# Mutating a minibinder against an SRPBCC domain-containing protein

The target is an SRPBCC domain-containing protein.

Target sequence: MHAVRTHIDIAAPAARVWQVLTDFDAYPQWNPFLVSAEGKAEEGAALKMTLVNNGSTMRFRPTVRAAVPGRELRWLGRLGVPGLLDGEHSFLIEETGPGNVRLTHAETFTGALVAVPFVRRKLDVHDAFAAMNTALKERAEQQ

Starting minibinder, 76 residues: MSREQREDLEVALDQLDVLLDFFSRLVEALAKGRGDPDILRFLIRRTRYAIEVVASGIPPEIFEARLAEHERRARQ

Predicted structure:
């Protein structure tokens, strides 16, 4: 098992952060990591996503596992078939005061490929998550 | 074939390309005395299953075009 966890403080209401996070059609305008996305933030929904990390592009079809407005968005993605490489991607929005939240952005990787060293290094996505967090913060704090 | 079916098939082929790259790297590691043969055996079995699922839906002309494109990139 391999896990990545980041967080960032955002000076915006939880509802605004949720709106930016779940407006998937707008991701190409701001998101440096998930460069396109389609679908709905509804439990069980299939999303269409494209990521870019270290110059590599990958399209994938995650399933939404949780979508609690203003609080939690979580999805499960996989490479190929289940059990090779599975990633549970999560966003947790916690109010820290009026008009202020802490966003926790995390992923847990499981599957047979996690045991492979060069794959494990490709799963070191902390900087990509941090870049997305900063871009989300900037967009949410505008308007 | 519908546009949506074509898009889903292309995503599946992209993912198989990634798996084949990982497979090649595992073979290279084993050749250098590194890596676990049991992991490679497992990956071969799972990848073959994924290829069989994808191949059942691939029109021959799309497969041929994709192979030619892959070979051109490999030349660079």
């Amino acid at each position: 098992m391999h896990a990545v966890r980041t967080h960032i403080d955002i000076a915006a209401p939880a509802a605004r952060v949720w709106q930016v996070l779940t407006d998937f059609d707008a991701y190409p305008q701001w998101n440096p990591f998930l460069v396109s996305a389609e679908g709905k933030a509804e439990e069980g929904a299939a999303l269409k996503m494209t990521l870019v990390n270290n110059g590599s592009t990958m399209r994938f079809r995650p399933t939404v596992r949780a979508a609690v407005p203003g609080r939690e968005l979580r999805w499960l993605g996989r490479l190929g078939v289940p059990g090779l490489l599975d990633g549970e991607h999560s966003f947790l929005i916690e109010e820290t005061g009026p008009g202020n939240v802490r966003l926790t952005h995390a992923e847990t990787f499981t599957g047979a490929l996690v045991a492979v060293p060069f794959v494990r290094r490709k799963l070191d996505v902390h900087d990509a998550f941090a870049a997305m967090n900063t871009a989300l913060k900037e967009r949410a704090e505008q308007q | 074939m519908s546009r949506e079916q074509r898009e889903d098939l292309e995503v599946a082929l992209d993912q198989l390309d990634v798996l084949l790259d990982f497979f090649s790297r595992l073979v290279e590691a084993l050749a250098k005395g590194r890596g676990d043969p049991d992991i490679l055996r497992f990956l071969i079995r799972r990848t073959r299953y994924a290829i069989e699922v994808v191949a059942s839906g691939i029109p021959p002309e799309i497969f041929e075009a994709r192979l030619a494109e892959h070979e051109r990139r490999a030349r660079q």

All structures here are computed rather than measured, so every effect on binding is a prediction too.

## Helices 1 and 2 and the loop between them

The first candidate is D8A, and in silico its affinity declines relative to the starting design. The binder's D8, on helix 1, forms a salt bridge with the target's R61, which alanine cannot do. The variant has no reliably modelled binding position, so blaming the missing charge is an inference. The starting sequence remains the working design.

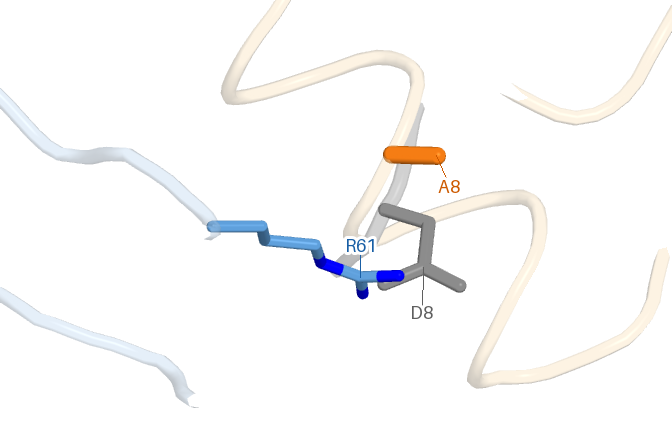
D8A near the target's R61, with the old side chain gray, the new one orange and target residues blue. These views use one predicted model apiece and draw its polar contacts as dashes; the description keeps to bonds found in a majority of the models.

With I39L, on helix 2, affinity for the target seems higher in the model. Isoleucine only grazes the target's A115 and V116, and leucine grazes A112 and V116. Farther away, the target's V81 exchanges its contact with the binder's Y49 for contacts with A50 and F63. Moving the side chain's branch point may let the helix settle differently, since the local contacts hardly explain the gain. I39L enters the working design.

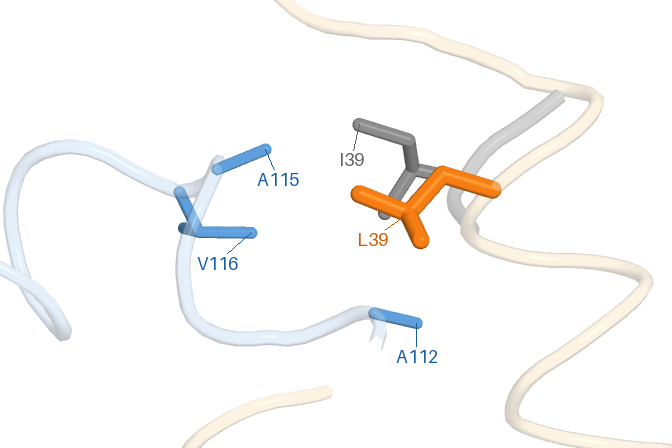
I39L with the target's A112, A115 and V116.

Predicted engagement of the target wanes with Q15W. In the working design, this helix 1 glutamine hydrogen bonds to the backbone of the target's R59 and G80 and lies against L79. Tryptophan leaves the binder's placement uncertain. A bulky indole probably cannot reproduce what a slender amide does so near the target's main chain, and Q15 stays.

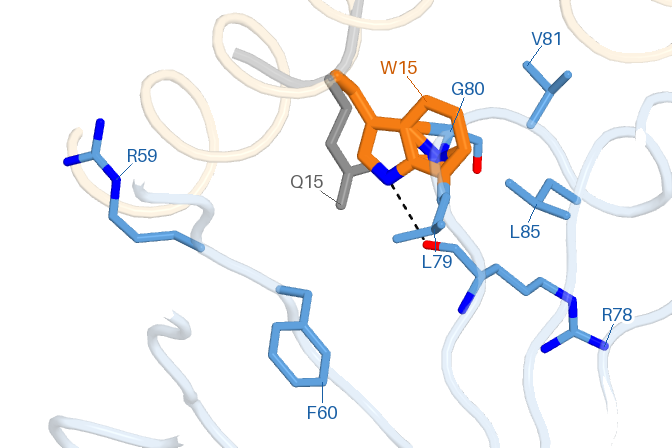
Q15W with the target's R59, F60 and R78 through V81.

Benchmarked against the working design, R34H ranks far higher for predicted binding. Neither arginine nor histidine makes a lasting target contact from this binder loop, but the interface shifts. The binder's E10 now leans on the target's R59, D14 hydrogen bonds to the backbone of R59, and Q15 bonds to that of R78. Meanwhile, the binder's L19 and R46 let go of the target's L84, and F42 leaves A112.

Helix 1 may simply sit better against the target's strands, though how the loop brings that about is unclear. The working design now carries both I39L and R34H.

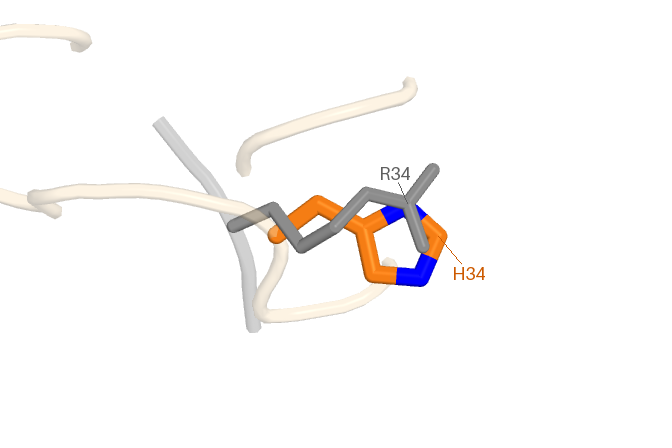
R34H, with no target residue near enough to be drawn.

## Along the face of helix 1

Computed affinity drops sharply with D14S. The binder's aspartate lies against the target's M58 and R59, pairing with the charge of R59 while hydrogen bonding to its backbone. Serine still touches R59 and keeps the backbone bond, but gives up the salt bridge and M58. Helix 2 also loses contacts with the target's A112 and V81. The binder's V11 and Q15 find new contacts at the target's F60 and R59, apparently too little to replace the carboxylate. D14 is kept.

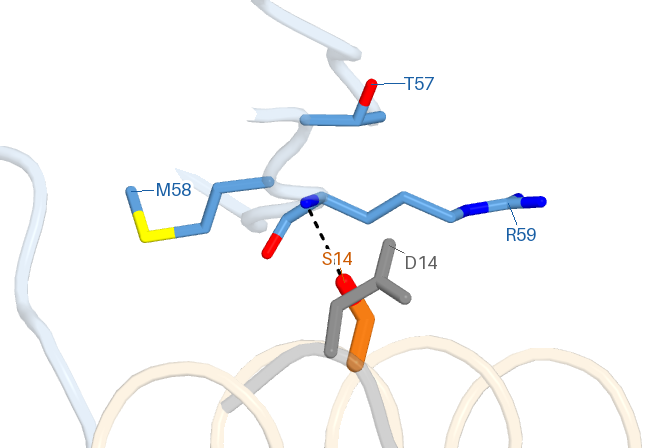
D14S with the target's T57, M58 and R59.

For D21E, predicted affinity appears much the same as the working design's. Aspartate only brushes the target's K122, whereas the longer glutamate reaches it to form a salt bridge. An exposed ion pair may gain little over leaving both charges in water, and the binder's E7 also moves near the target's like-charged E38. The mutation is not adopted.

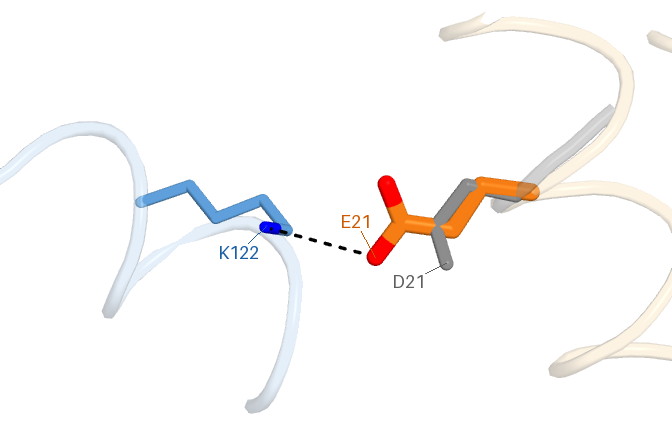
D21E beside the target's K122.

Q15N greatly weakens modelled engagement of the target. In the current working design, Q15 bonds to the backbone of the target's R78 and G80 while resting against L79. Asparagine offers the same amide on a side chain one carbon shorter, and no dependable arrangement of the complex emerges. Taken with the tryptophan result, this suggests that the site needs both an amide and the reach of glutamine, which stays in place.

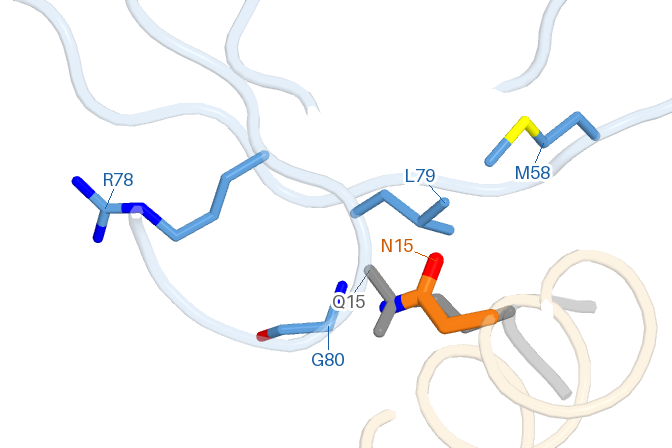
Q15N with the target's M58, R78, L79 and G80.

Set against the working design, F22L ranks lower for predicted binding. The binder's phenylalanine nestles among the target's L79, L113, F118, V119 and the aliphatic stem of K122. Leucine holds on to F118 alone. It is hydrophobic too, but seems too small to span this patch as the flat ring does, so F22 remains.

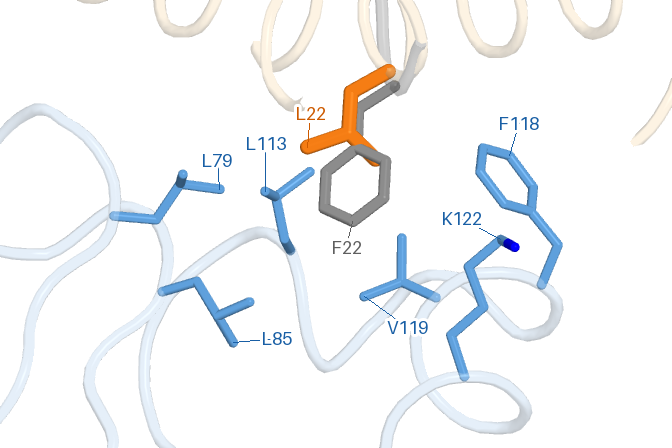
F22L among the target's L79, L85, L113, F118, V119 and K122.

## Opposite the target's helical patch

In silico, the L43A variant's affinity is on par with the working design's. Leucine, on helix 2, sits against the target's A112 and L113, while alanine just skims L113 and V116. Its neighbors may make up the difference: the binder's L39 settles against the target's A115 and V116, and F42 returns to A112. With no gain, the working design keeps L43.

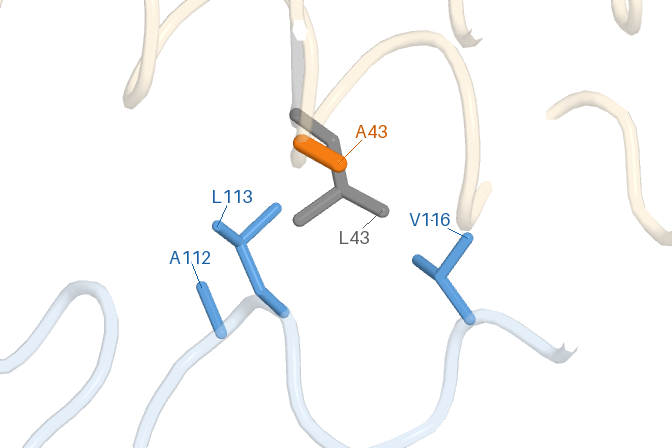
L43A with the target's A112, L113 and V116.

L39Y also seems to leave computed affinity about where it was. In the working design, L39 makes only glancing contact with the target's A115. Tyrosine adds a hydrogen bond to the backbone of the target's A112, but at the rim of the interface that bond may merely replace one to water. The position evidently has room for a ring, though L39 is retained.

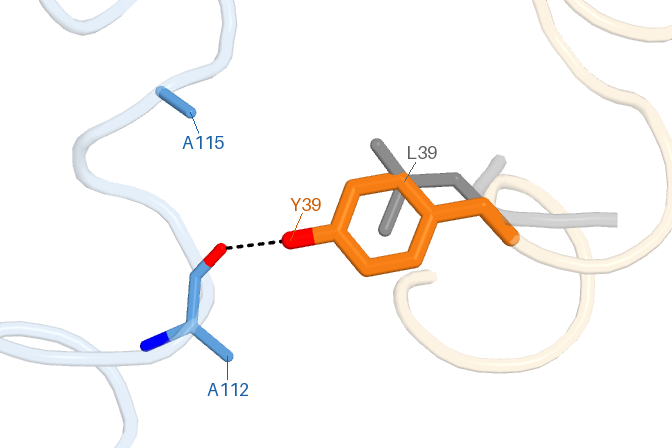
L39Y with the target's A112 and A115.

With F22Y, predicted engagement falls off steeply. Tyrosine touches the same target residues as phenylalanine: L79, L113, F118, V119 and K122. Farther up helix 1, however, E10 loses the target's R59, D14 loses its bond to the R59 backbone, and V18 leaves M58. New contacts, including a salt bridge from the binder's E4 to the target's K48, do not make up for the change.

The hydroxyl is probably costly to bury here and may nudge the helix out of its seat. Together with leucine, this points to a need for a large, wholly nonpolar side chain, and F22 stays.

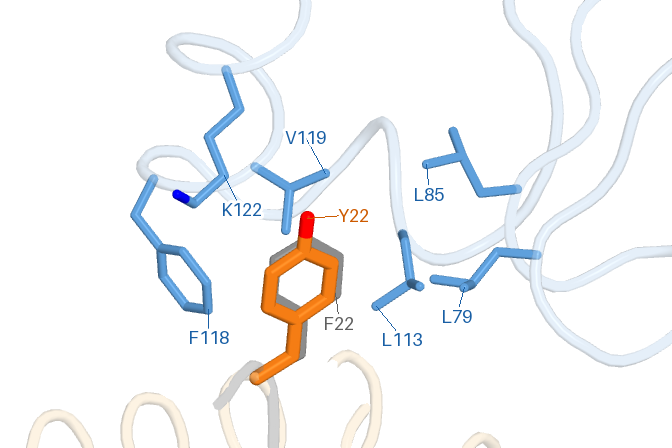
F22Y among the target's L79, L85, L113, F118, V119 and K122.

## Helix 3 and the margins of the interface

Compared with the working design, I62V ranks far lower for predicted binding. This helix 3 position has no persistent contact with the target as either residue. Yet the shift seen with R34H reverses: the binder's E10 leaves the target's R59, and D14 and Q15 lose their backbone bonds to R59 and R78. The older contacts with the target's L84 and A112 come back.

Removing a methyl group may alter how the binder's helices fit together, although the target contacts cannot establish that. I62 is kept.

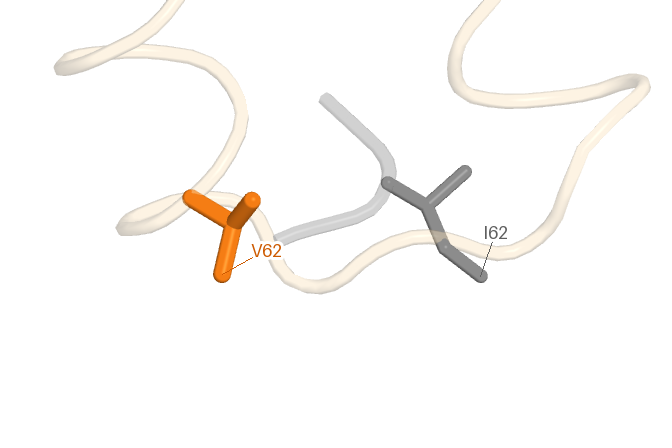
I62V, with the earlier binder laid onto the new pose and no target residue close enough to draw.

Computed affinity declines steeply with R25S. The binder's arginine, on helix 1, lies against the target's F118 and close to the like charge of K122. Serine removes that repulsion and still touches F118, but the binder's F22 slips off F118 and picks up the target's L85. Arginine's long side chain may cover the aromatic ring and help hold F22 in place, outweighing the charge penalty. R25 stays.

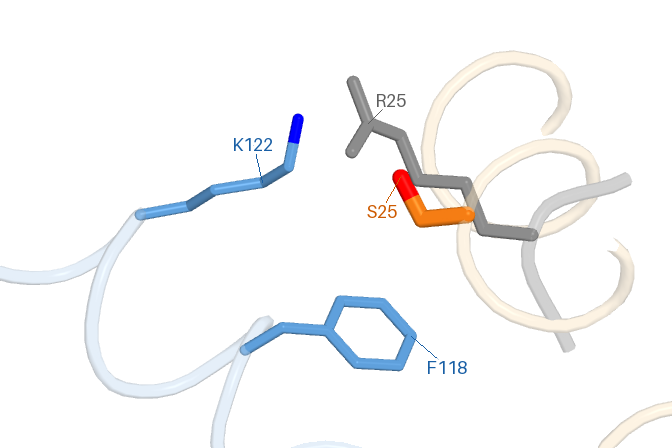
R25S with the target's F118 and K122.

The A50E variant's affinity appears far lower in the model. Alanine, on helix 2, fits against the target's V81. Glutamate keeps that contact, adds a hydrogen bond to the V81 backbone and reaches the target's L84, as does the binder's R46. But the binder's Y49 and V53 both lose V81. A larger, charged side chain probably disrupts the nonpolar cradle around this valine, and the working design keeps A50.

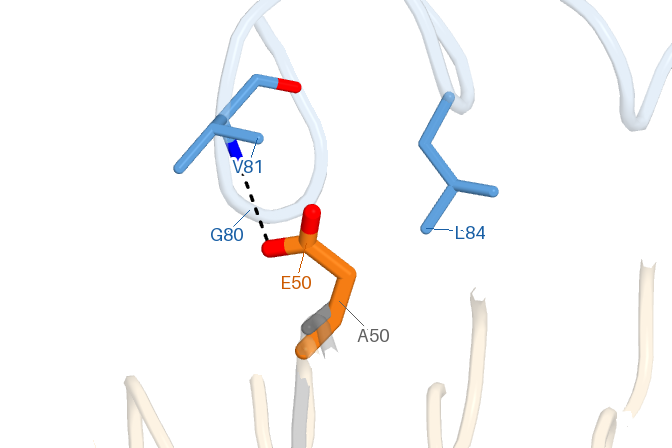
A50E with the target's G80, V81 and L84.

Predicted engagement wanes drastically with T47M. Threonine, also on helix 2, lies just within reach of the target's L84 and L113. Methionine might look suited to these leucines, but the model cannot place the variant with any certainty. The longer side chain may crowd the interface or the binder's own core, though such faint original contacts leave the cause open. T47 remains.

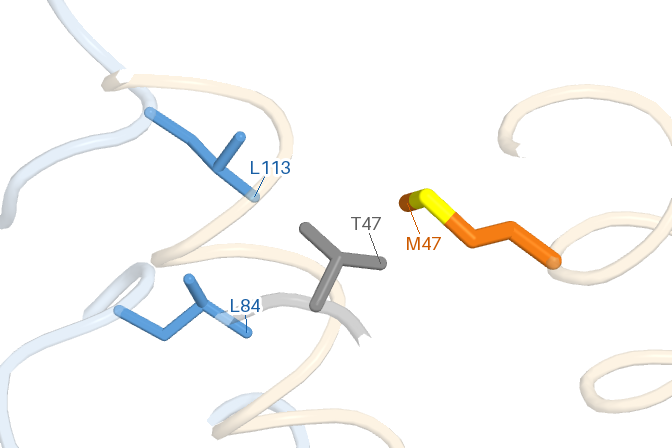
T47M near the target's L84 and L113, with the variant laid onto the earlier design's pose.

## Facing the target's R59 and R61

Benchmarked against the working design, D14I ranks far lower for predicted binding. Isoleucine could in principle lie against the target's M58, but its side chain offers R59 neither a counter-charge nor a hydrogen bond, and no trustworthy binding geometry results. As with serine, the likeliest reading is that this position needs its carboxylate. D14 is retained.

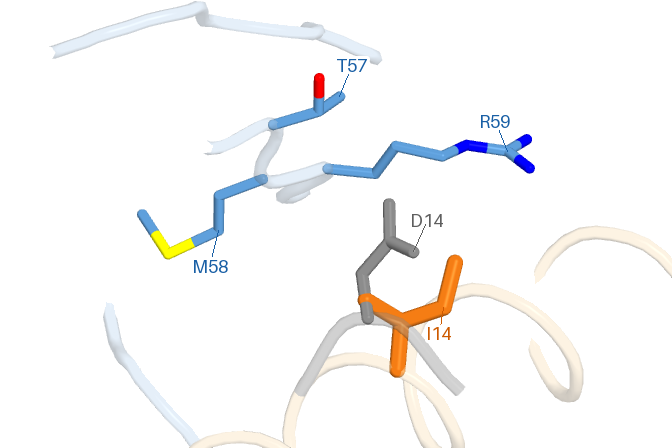
D14I with the target's T57, M58 and R59.

In silico, D8M sends affinity far below the working design's. Methionine cannot replace the aspartate's salt bridge to the target's R61, and the binder's position again becomes uncertain. Both a small and a long nonpolar side chain fare worse here, which suggests that charge matters more than bulk. D8 stays.

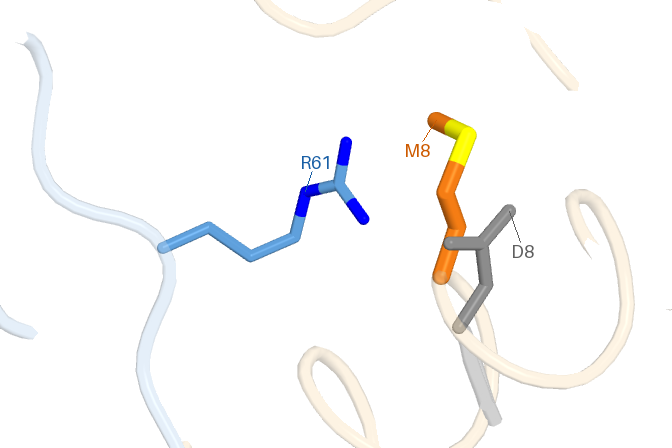
D8M beside the target's R61.

## The resulting complex

The best design overall is the starting sequence with I39L and R34H. Its predicted binding is far better than at the start, and its interface is modelled with confidence.

Final sequence: MSREQREDLEVALDQLDVLLDFFSRLVEALAKGHGDPDLLRFLIRRTRYAIEVVASGIPPEIFEARLAEHERRARQ

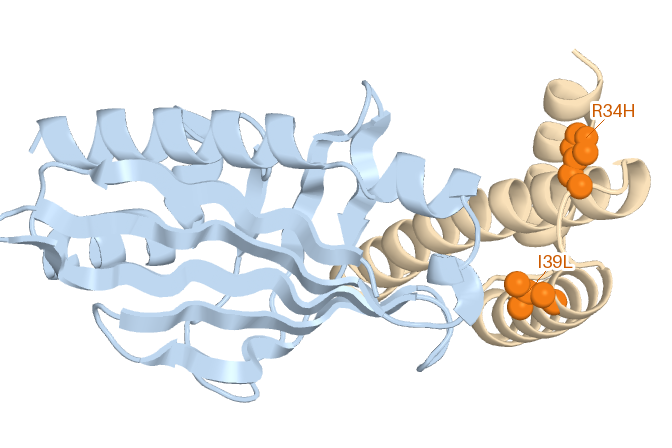
The whole final complex, with the target pale blue, the binder pale orange and the side chains that differ from the start as orange spheres.

## What the target wants from a binder

The predictions favor an acidic stretch on helix 1 facing the target's basic residues. The binder's E7 pairs with K48, D8 with R61, and E10 and D14 with R59, while V11 rests against both arginines. Of these positions, only 8 and 14 are tested, and both prefer aspartate to the neutral replacements tried. Position 15 favors glutamine, whose amide reaches the backbone of the target's R78 and G80.

Farther along, the preference turns nonpolar. The binder's V18 and L19 cover the target's L79, and position 22 favors phenylalanine, without a hydroxyl, for the patch around L113, F118 and V119. The binder's R25 and L26 flank the target's F118, and arginine is preferred to serine despite the nearby K122. On helix 2, a small nonpolar residue at 50 works with Y49 and V53 to cradle the target's V81. Position 43 tolerates alanine, and position 39 favors leucine over isoleucine, with tyrosine comparable to leucine.

The models argue against methionine at 47, glutamate at 50, and counting on an extra salt bridge or hydrogen bond at the rim to improve affinity. They also favor H34 and I62, neither of which holds the target directly but both of which seem to help seat helix 1 against its strands.